The target is a DUF2255 family protein from Agromyces: MATDDDLTEFLRVTDVVRIVTTTRDGRTIATPIWAVDVDGASFIRSEYGHDAKWFRRATRNPGVGFETPAGIRAVELQVIDGADPLEAAVDEALRAKYGHRRASLAAMLTPLAHGTTQRVVPLGRPL

The starting antibody Fv, with heavy (HC) and light (LC) chains each numbered sequentially: VH: QVQLVQSGAEVKKPGSSVKVSCKASGYSFSRSAIEWVRQAPGQGLEWMGIIYPSNGHTDYNQRFKGRVTITADESTSTAYMELSSLRSEDTAVYYCARNSVVNGILDVLWGQGTLVTVSS VL: DIVMTQTPLSLSVTPGQPASISCRSSQSLLDSYGPMSLHWYLQKPGQSPQLLIYEVSNRYSGVPDRFSGSGSGTDFTLKISRVEAEDVGVYYCMQIFEGLATFGQGTKLEIK

This is the structural model for those sequences.
Amino acid sequence: MATDDDLTEFLRVTDVVRIVTTTRDGRTIATPIWAVDVDGASFIRSEYGHDAKWFRRATRNPGVGFETPAGIRAVELQVIDGADPLEAAVDEALRAKYGHRRASLAAMLTPLAHGTTQRVVPLGRPL
Amino acid sequence: QVQLVQSGAEVKKPGSSVKVSCKASGYSFSRSAIEWVRQAPGQGLEWMGIIYPSNGHTDYNQRFKGRVTITADESTSTAYMELSSLRSEDTAVYYCARNSVVNGILDVLWGQGTLVTVSS
Amino acid sequence: DIVMTQTPLSLSVTPGQPASISCRSSQSLLDSYGPMSLHWYLQKPGQSPQLLIYEVSNRYSGVPDRFSGSGSGTDFTLKISRVEAEDVGVYYCMQIFEGLATFGQGTKLEIK
Repeated sequence: MATDDDLTEFLRVTDVVRIVTTTRDGRTIATPIWAVDVDGASFIRSEYGHDAKWFRRATRNPGVGFETPAGIRAVELQVIDGADPLEAAVDEALRAKYGHRRASLAAMLTPLAHGTTQRVVPLGRPL
Repeated sequence: QVQLVQSGAEVKKPGSSVKVSCKASGYSFSRSAIEWVRQAPGQGLEWMGIIYPSNGHTDYNQRFKGRVTITADESTSTAYMELSSLRSEDTAVYYCARNSVVNGILDVLWGQGTLVTVSS
Repeated sequence: DIVMTQTPLSLSVTPGQPASISCRSSQSLLDSYGPMSLHWYLQKPGQSPQLLIYEVSNRYSGVPDRFSGSGSGTDFTLKISRVEAEDVGVYYCMQIFEGLATFGQGTKLEIK
């Protein structure tokens, strides 16, 4: 039915995506965020850094996914090395996708936001 | 009190350069882009370019074709616009502006403007 | 380069009457990634520009509801349902597409 390529394409073309994260007591919360594509891989950031509630849930608790028309798709989030050239590529992807939203874009390009860059790895299953 | 305060008026000769400063206060400088807009006397607004202070990335209006350089100094929360090879048609009021979204609310801020007069 | 063309360039309105200003782009502002970045500014005499409408139809904070924006693609309109003396100034549309911005040439609104 839905594939990893379907989720990756959805995250690439969709303006605002909804990350689904799980509280310690098992409730799910959907949060609007941005996502970009770099060479067929999906990336996300927190403009408020590590202190954003959705980011804390996503990195502390199991059960992370994205809402799609085909349902909530499970993912794993992977930290990238802060000195990785990929950070600059993510910056460029953010500018290309969200340059018309420059009032919000600038906050995504700060060292605070860089420290939260995550690769999105589809798990091939519903959440 | 959130504000952008620009440097004072300048009188320049043709062929010289001008560098206008825009000092931000009351907000996190690095979280917002700074844009530059000019207005010649009796004329409309003309967008010049933008800088994202955190990584120094800029985009420029091609009509200025390498004559404009926009920079930012995070340590002083100040953006600069330098226009080189000045001509009389560069006489204008130069504005800096910042648009930001905080907690989902758009906040728009303009500097007071800087008159640059280019005359022989 | 996207060219933004405003009509009319000058407008004289009796207080209490409606006003309408058109802005047309030389190419479509439709974007696969969300709302169109088309904005309206007012510059009152002797002042810096101030935002009225952002993303086609959203009123900026503190802007009276007699101001409204609409449009899509290449054609956009700012309407003032009842012009007041404080509305005098020059109105500009502005677009952002692929990181670059351009203003329309402006529409001067006067009270007659």

All structures and effects here are computed predictions, assessed at the binding interface rather than measured.

What happens with HC N55D and LC M36S? HC Asn55 only grazes target Asp91 and Leu109, and LC Met36 has no consistent contact.

Result: Predicted affinity rises, and this candidate becomes the working design. HC Asp55 forms a salt bridge with target Arg95, which loses its hydrogen bond to HC His57. The new charge pair may outweigh repulsion from nearby target Asp91, although LC Ser36, still off the target, could help indirectly.

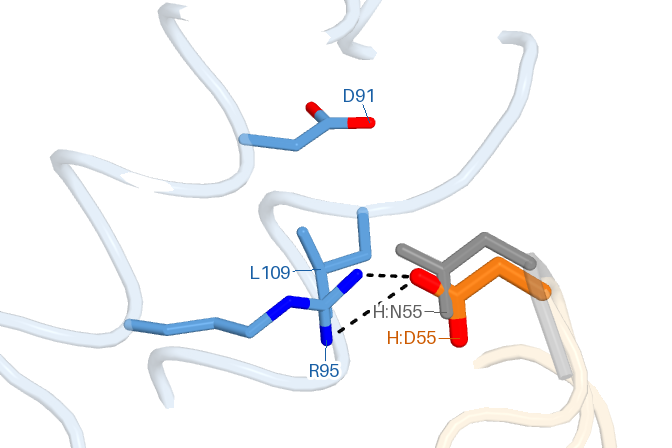
HC N55D near target Asp91, Arg95 and Leu109, with the old side chain gray, the new one orange and target residues blue. The close-ups each come from a single predicted structure, whose polar contacts are dashed; the text goes by what most predictions agree on, which may be fewer bonds.

How do HC S30N and LC S32D fare? HC Ser30 brushes target Ala106 and Thr110, while LC Ser32 just reaches target Val13.

Result: Computed binding goes down. The replacements make the same marginal contacts, which leave the decline unexplained.

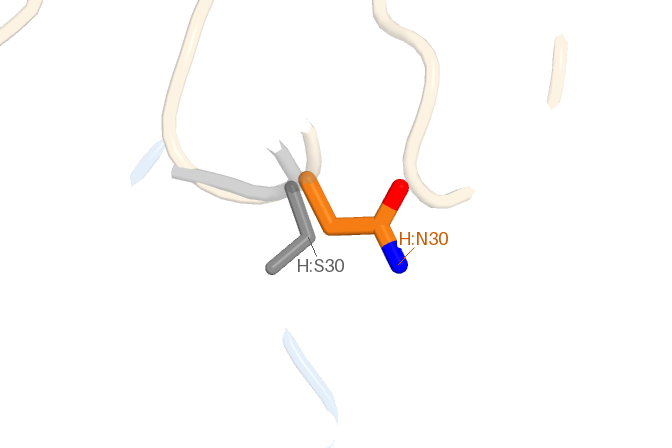
HC S30N, with no target residue close enough to draw.

What about HC V101L with HC G104H? HC Val101 rests against target Ala103 and Ser104, and HC Gly104 skims target Tyr48.

Result: Predicted affinity falls. HC Leu101 keeps the same partners, and HC His104 packs against and hydrogen-bonds to target Tyr48. Fitting larger side chains into this loop may cost more than the added contacts return.

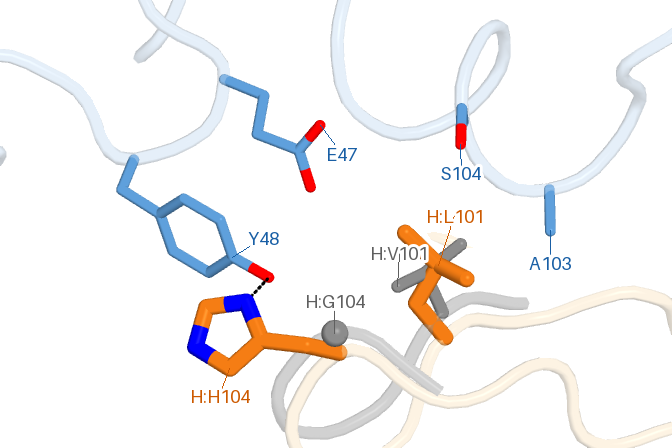
HC V101L and G104H with target Glu47, Tyr48, Ala103 and Ser104.

What follows from HC E35Y and HC G104V? HC Glu35 lies against target Arg102 in a salt bridge, while HC Gly104 has only its faint contact with target Tyr48.

Result: Computed binding goes down sharply, and no reliable pose emerges. Removing the acidic partner of target Arg102 is a plausible cause, as is crowding by valine where glycine took little room.

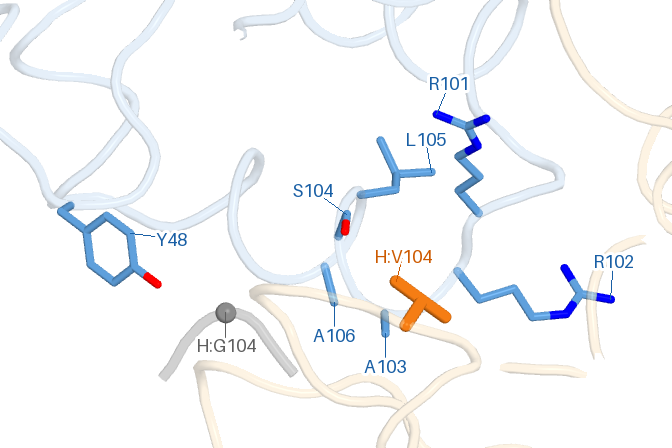
HC G104V, laid onto the working design's pose, with target Tyr48 and Arg101 through Ala106.

How does a candidate with HC D55P and LC S37A compare? HC Asp55 pairs with target Arg95 near target Asp91, and LC Ser37 sits against target His100.

Result: Predicted affinity is about level, and the working design stays. HC Pro55 contacts target Leu109, and LC Ala37 still meets target His100. Nonpolar packing and relief from charge repulsion may offset the lost salt bridge.

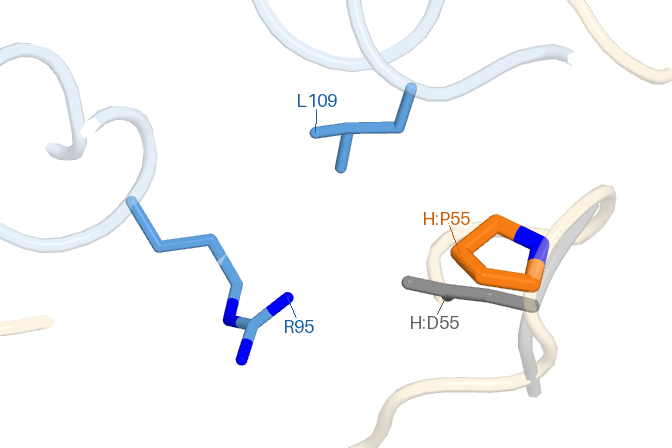
HC D55P with target Arg95 and Leu109.

What do HC S54A and HC N99H do? HC Ser54 hydrogen-bonds to the backbone of target Leu109 and contacts target Thr110; HC Asn99 touches target Ala103.

Result: Computed binding goes up, and both mutations are carried forward. HC Ala54 nestles against target Leu109 and Thr110. HC His99 keeps the Ala103 contact and hydrogen-bonds to target Arg102, which loses its bond to the LC Gly99 backbone. The gain could reflect the new hydrogen bond, alanine's nonpolar fit, or both.

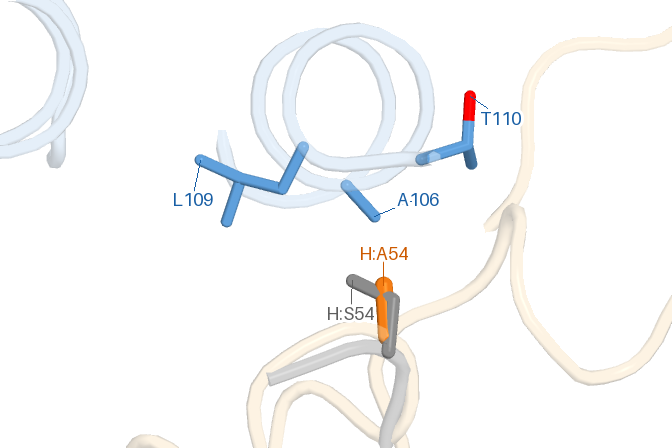
HC S54A with target Ala106, Leu109 and Thr110.

What if HC R31H comes with HC S32V? HC Arg31 holds target Glu47 by a salt bridge and a hydrogen bond to its backbone, and touches target Thr110. HC Ser32 grazes target Ala106.

Result: Predicted affinity falls steeply, with the binding pose uncertain. Histidine, shorter and mostly neutral, probably cannot replace arginine's charge pairing, though valine may also disturb the loop.

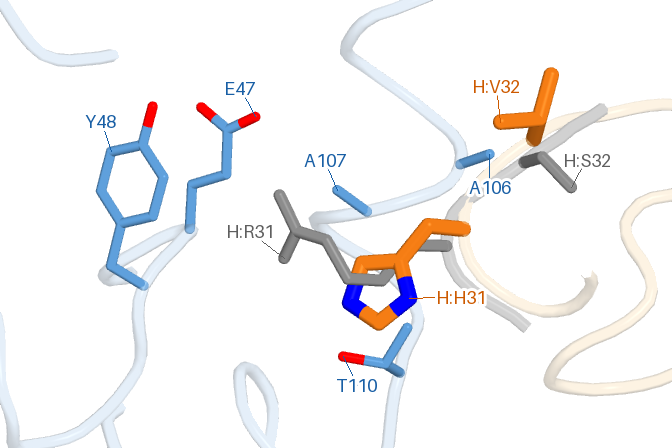
HC R31H and S32V with target Glu47, Tyr48, Ala106, Ala107 and Thr110.

What comes of HC S32L and LC S37L? HC Ser32 is at the edge of target Ala106, and LC Ser37 lies against target His100.

Result: There is a large fall in computed binding, and the complex cannot be placed reliably. One or both sites may lack room for leucine.

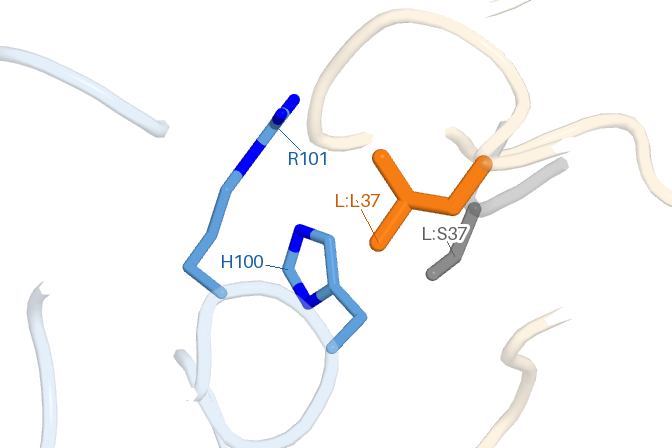
LC S37L with target His100 and Arg101.

How about HC R31M and HC H99Y? HC Arg31 pairs with target Glu47, while HC His99 hydrogen-bonds to target Arg102 and touches target Ala103.

Result: Predicted affinity falls. HC Met31 rests on target Ala107 and Thr110, and HC Tyr99 on target Arg102 and Ala103. Both positions lose their polar bonds, and packing alone seems a poor substitute.

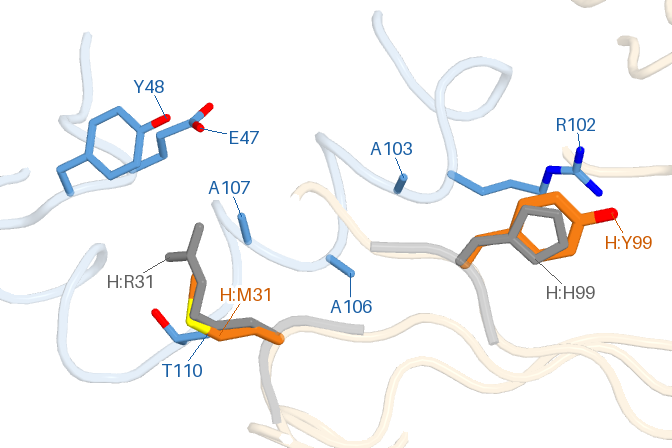
HC R31M and H99Y with target Glu47, Tyr48, Arg102, Ala103, Ala106, Ala107 and Thr110.

What is the effect of HC R31Y with LC Y33D? HC Arg31 contacts target Glu47 and Thr110, and LC Tyr33 lies across target Val13, Asp15 and Lys97.

Result: Computed binding goes down a long way. HC Tyr31 meets target Ala107, Thr110 and Leu112 but gives up Glu47. LC Asp33 contacts target Thr14 and hydrogen-bonds to the backbone of target Asp15, leaving Val13 and Lys97. The lost salt bridge and lost aromatic packing may both contribute.

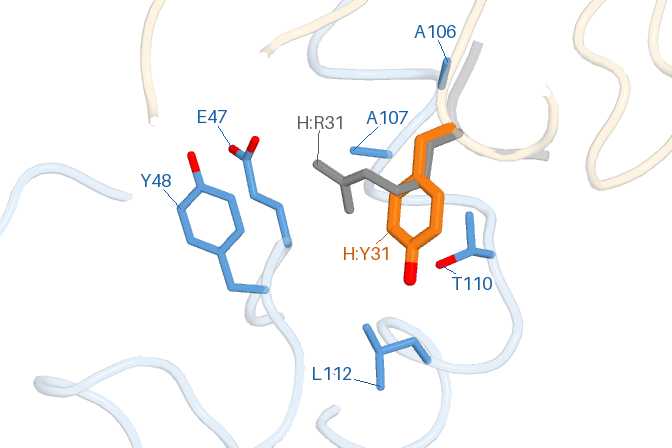
HC R31Y with target Glu47, Tyr48, Ala106, Ala107, Thr110 and Leu112.

Where do HC R31S and HC Y52R lead? HC Arg31 is the charged partner of target Glu47, and HC Tyr52 spans target Arg102, Leu105, Ala106 and Leu109.

Result: Predicted affinity falls heavily, without a dependable pose. Serine cannot form the salt bridge, and arginine would bring positive charge to a largely nonpolar patch beside target Arg102, so either could be responsible.

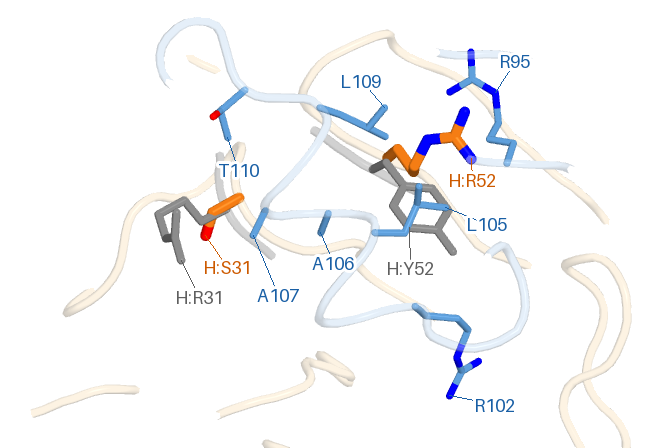
HC Y52R and R31S, laid onto the working design's pose, with target Arg95, Arg102, Leu105, Ala106, Ala107, Leu109 and Thr110.

What happens with HC E35Y and HC A54Y? HC Glu35 forms a salt bridge with target Arg102, and HC Ala54 fits against target Leu109 and Thr110.

Result: Computed binding goes down sharply, and the pose is unresolved. Both candidates containing HC E35Y behave this way, which suggests the glutamate matters, but neither isolates it. Tyrosine may also be too bulky at HC position 54.

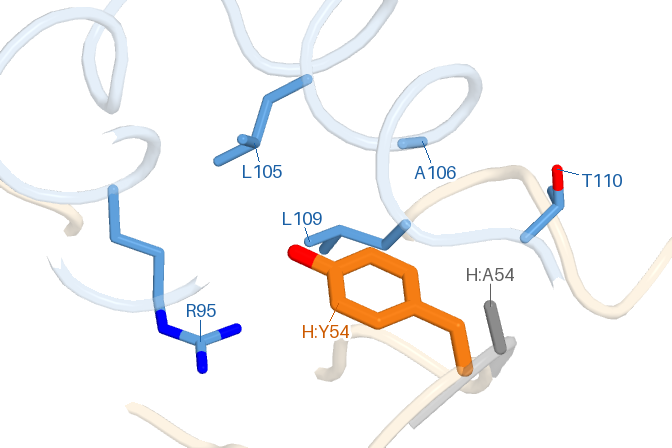
HC A54Y, laid onto the working design's pose, with target Arg95, Leu105, Ala106, Leu109 and Thr110.

What if HC D55N and HC H99N restore the original asparagines? HC Asp55 pairs with target Arg95, and HC His99 engages target Arg102 and Ala103.

Result: The fall in predicted affinity is large. HC Asn55 contacts target Leu109, while HC Asn99 hardly reaches target Ala103 and makes no bond to Arg102. HC Asp59 takes over the salt bridge to target Arg95. Since the proline candidate tolerates losing HC Asp55, the histidine may be the greater loss, though this pair cannot settle that.

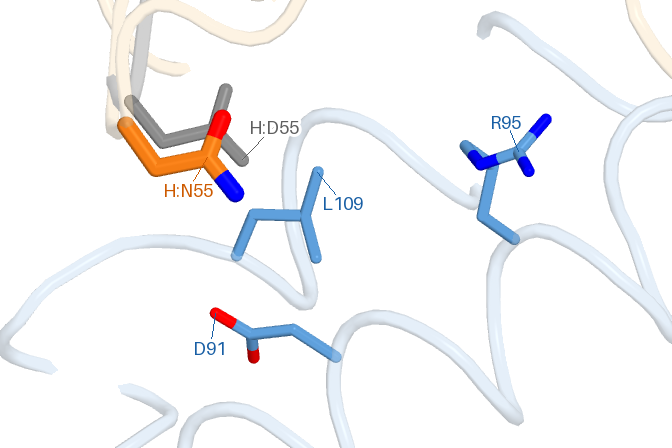
HC D55N with target Asp91, Arg95 and Leu109.

How do HC Y52R and LC I96Y fare together? HC Tyr52 lies along the target helix that carries Arg102, and LC Ile96 touches target His100 and Arg102.

Result: Computed binding goes far down, and no trustworthy pose is found. Both mutations alter the surroundings of target Arg102, plausibly through charge repulsion and crowding.

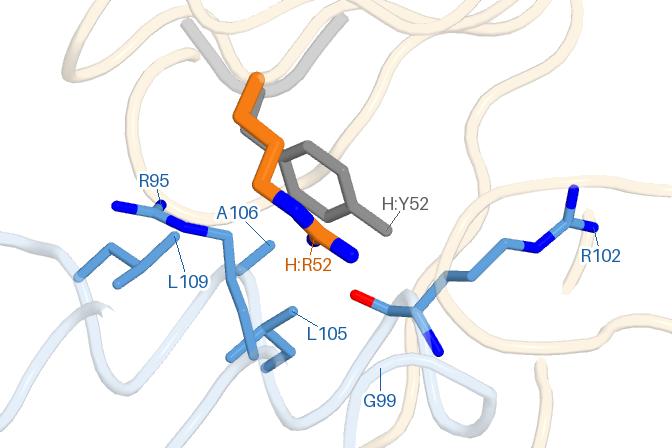
HC Y52R, laid onto the working design's pose, with target Arg95, Gly99, Arg102, Leu105, Ala106 and Leu109.

What about HC A54F and LC Y33H? HC Ala54 contacts target Leu109 and Thr110, and LC Tyr33 covers target Val13, Asp15 and Lys97.

Result: Predicted affinity falls steeply, although both positions keep their partners. HC Phe54 also reaches target Pro111, and LC His33 adds a backbone hydrogen bond with target Asp15. HC Tyr52 loses target Leu109, hinting that phenylalanine displaces it, but the contacts hardly explain so large a fall.

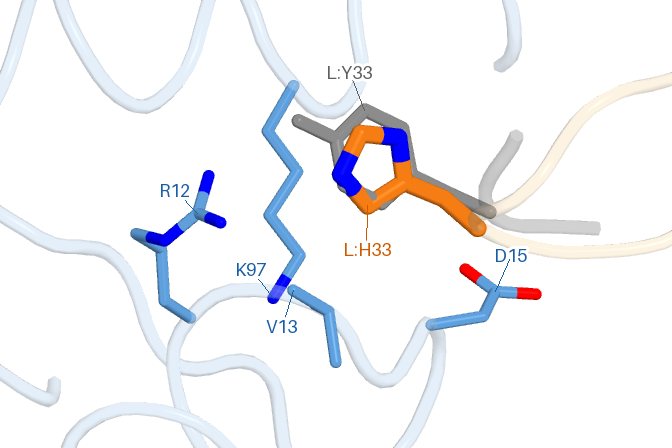
LC Y33H with target Arg12, Val13, Asp15 and Lys97.

What do HC S30L and LC D31N change? HC Ser30 skims target Ala106 and Thr110, and LC Asp31 only brushes target His100.

Result: Predicted affinity rises, and both mutations join the working design. LC Asn31 hydrogen-bonds to target His100, and LC Ser37 gains a bond to that residue's backbone. HC Leu30 stays peripheral, so the new bonds are the likelier explanation, though a contribution from leucine remains possible.

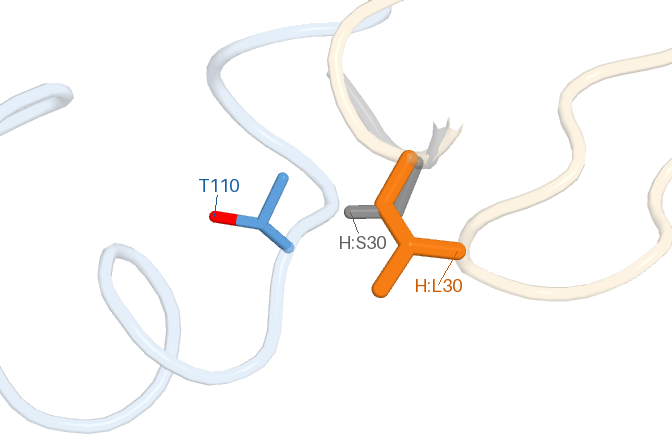
HC S30L with target Thr110.

How does a candidate with HC Y52W and LC E55Y compare? HC Tyr52 covers target Arg102, Leu105, Ala106 and Leu109, and LC Glu55 forms a salt bridge with target Arg101.

Result: Computed binding goes down sharply. HC Trp52 keeps the same partners, while LC Tyr55 rests against target Arg101 and hydrogen-bonds to the backbone of target His100. The salt bridge is gone, and HC Ala33 and HC His99 lose touch with target Arg102. The missing charge, disruption by the larger tryptophan, or both may account for this.

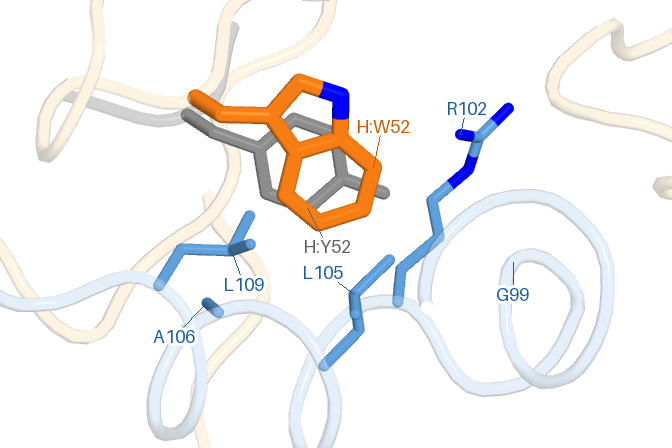
HC Y52W with target Gly99, Arg102, Leu105, Ala106 and Leu109.

The best design overall carries HC S30L, S54A, N55D and N99H with LC D31N and M36S. Its predicted affinity is far above that of the start, and its interface is modelled with confidence.

Its sequence: VH: QVQLVQSGAEVKKPGSSVKVSCKASGYSFLRSAIEWVRQAPGQGLEWMGIIYPADGHTDYNQRFKGRVTITADESTSTAYMELSSLRSEDTAVYYCARHSVVNGILDVLWGQGTLVTVSS VL: DIVMTQTPLSLSVTPGQPASISCRSSQSLLNSYGPSSLHWYLQKPGQSPQLLIYEVSNRYSGVPDRFSGSGSGTDFTLKISRVEAEDVGVYYCMQIFEGLATFGQGTKLEIK

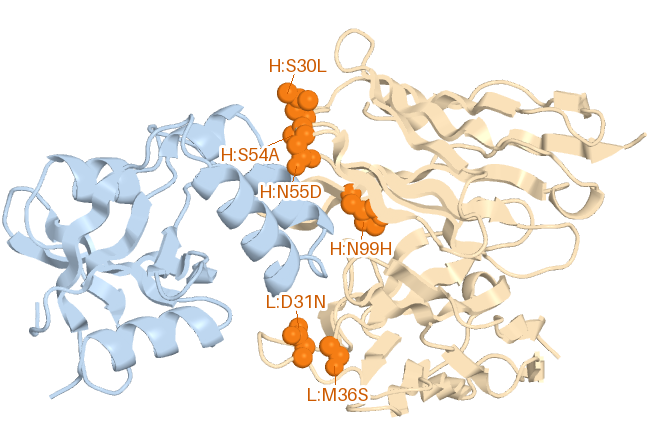
The whole final complex, with the target pale blue, the binder pale orange and side chains that differ from the start as orange spheres.

What does this target want from a binder? The predictions favor a close fit around target Arg102 and its helix: an acid at HC 35, a hydrogen-bonding histidine at HC 99, tyrosine at HC 52, and nonpolar packing from HC Ala33, Ile50 and Val101 and LC Ile96. A small side chain at HC 54 suits target Leu109 and Thr110.

Around that center, they favor complementary charges: HC Arg31 for target Glu47, LC Glu55 for target Arg101, and HC Asp55 for target Arg95, although a candidate with proline there does about as well. Target His100 suits compact polar partners such as LC Asn31 and Ser37, and the target's Val13, Asp15 and Lys97 patch suits LC Tyr33.

Because the mutations come in pairs, these preferences are inferences. The predictions argue against giving up the salt bridges at HC 31, HC 35 or LC 55, placing positive charge at HC 52, or adding bulk at small positions such as HC 32, 54 and 104, even where a larger residue makes new contacts.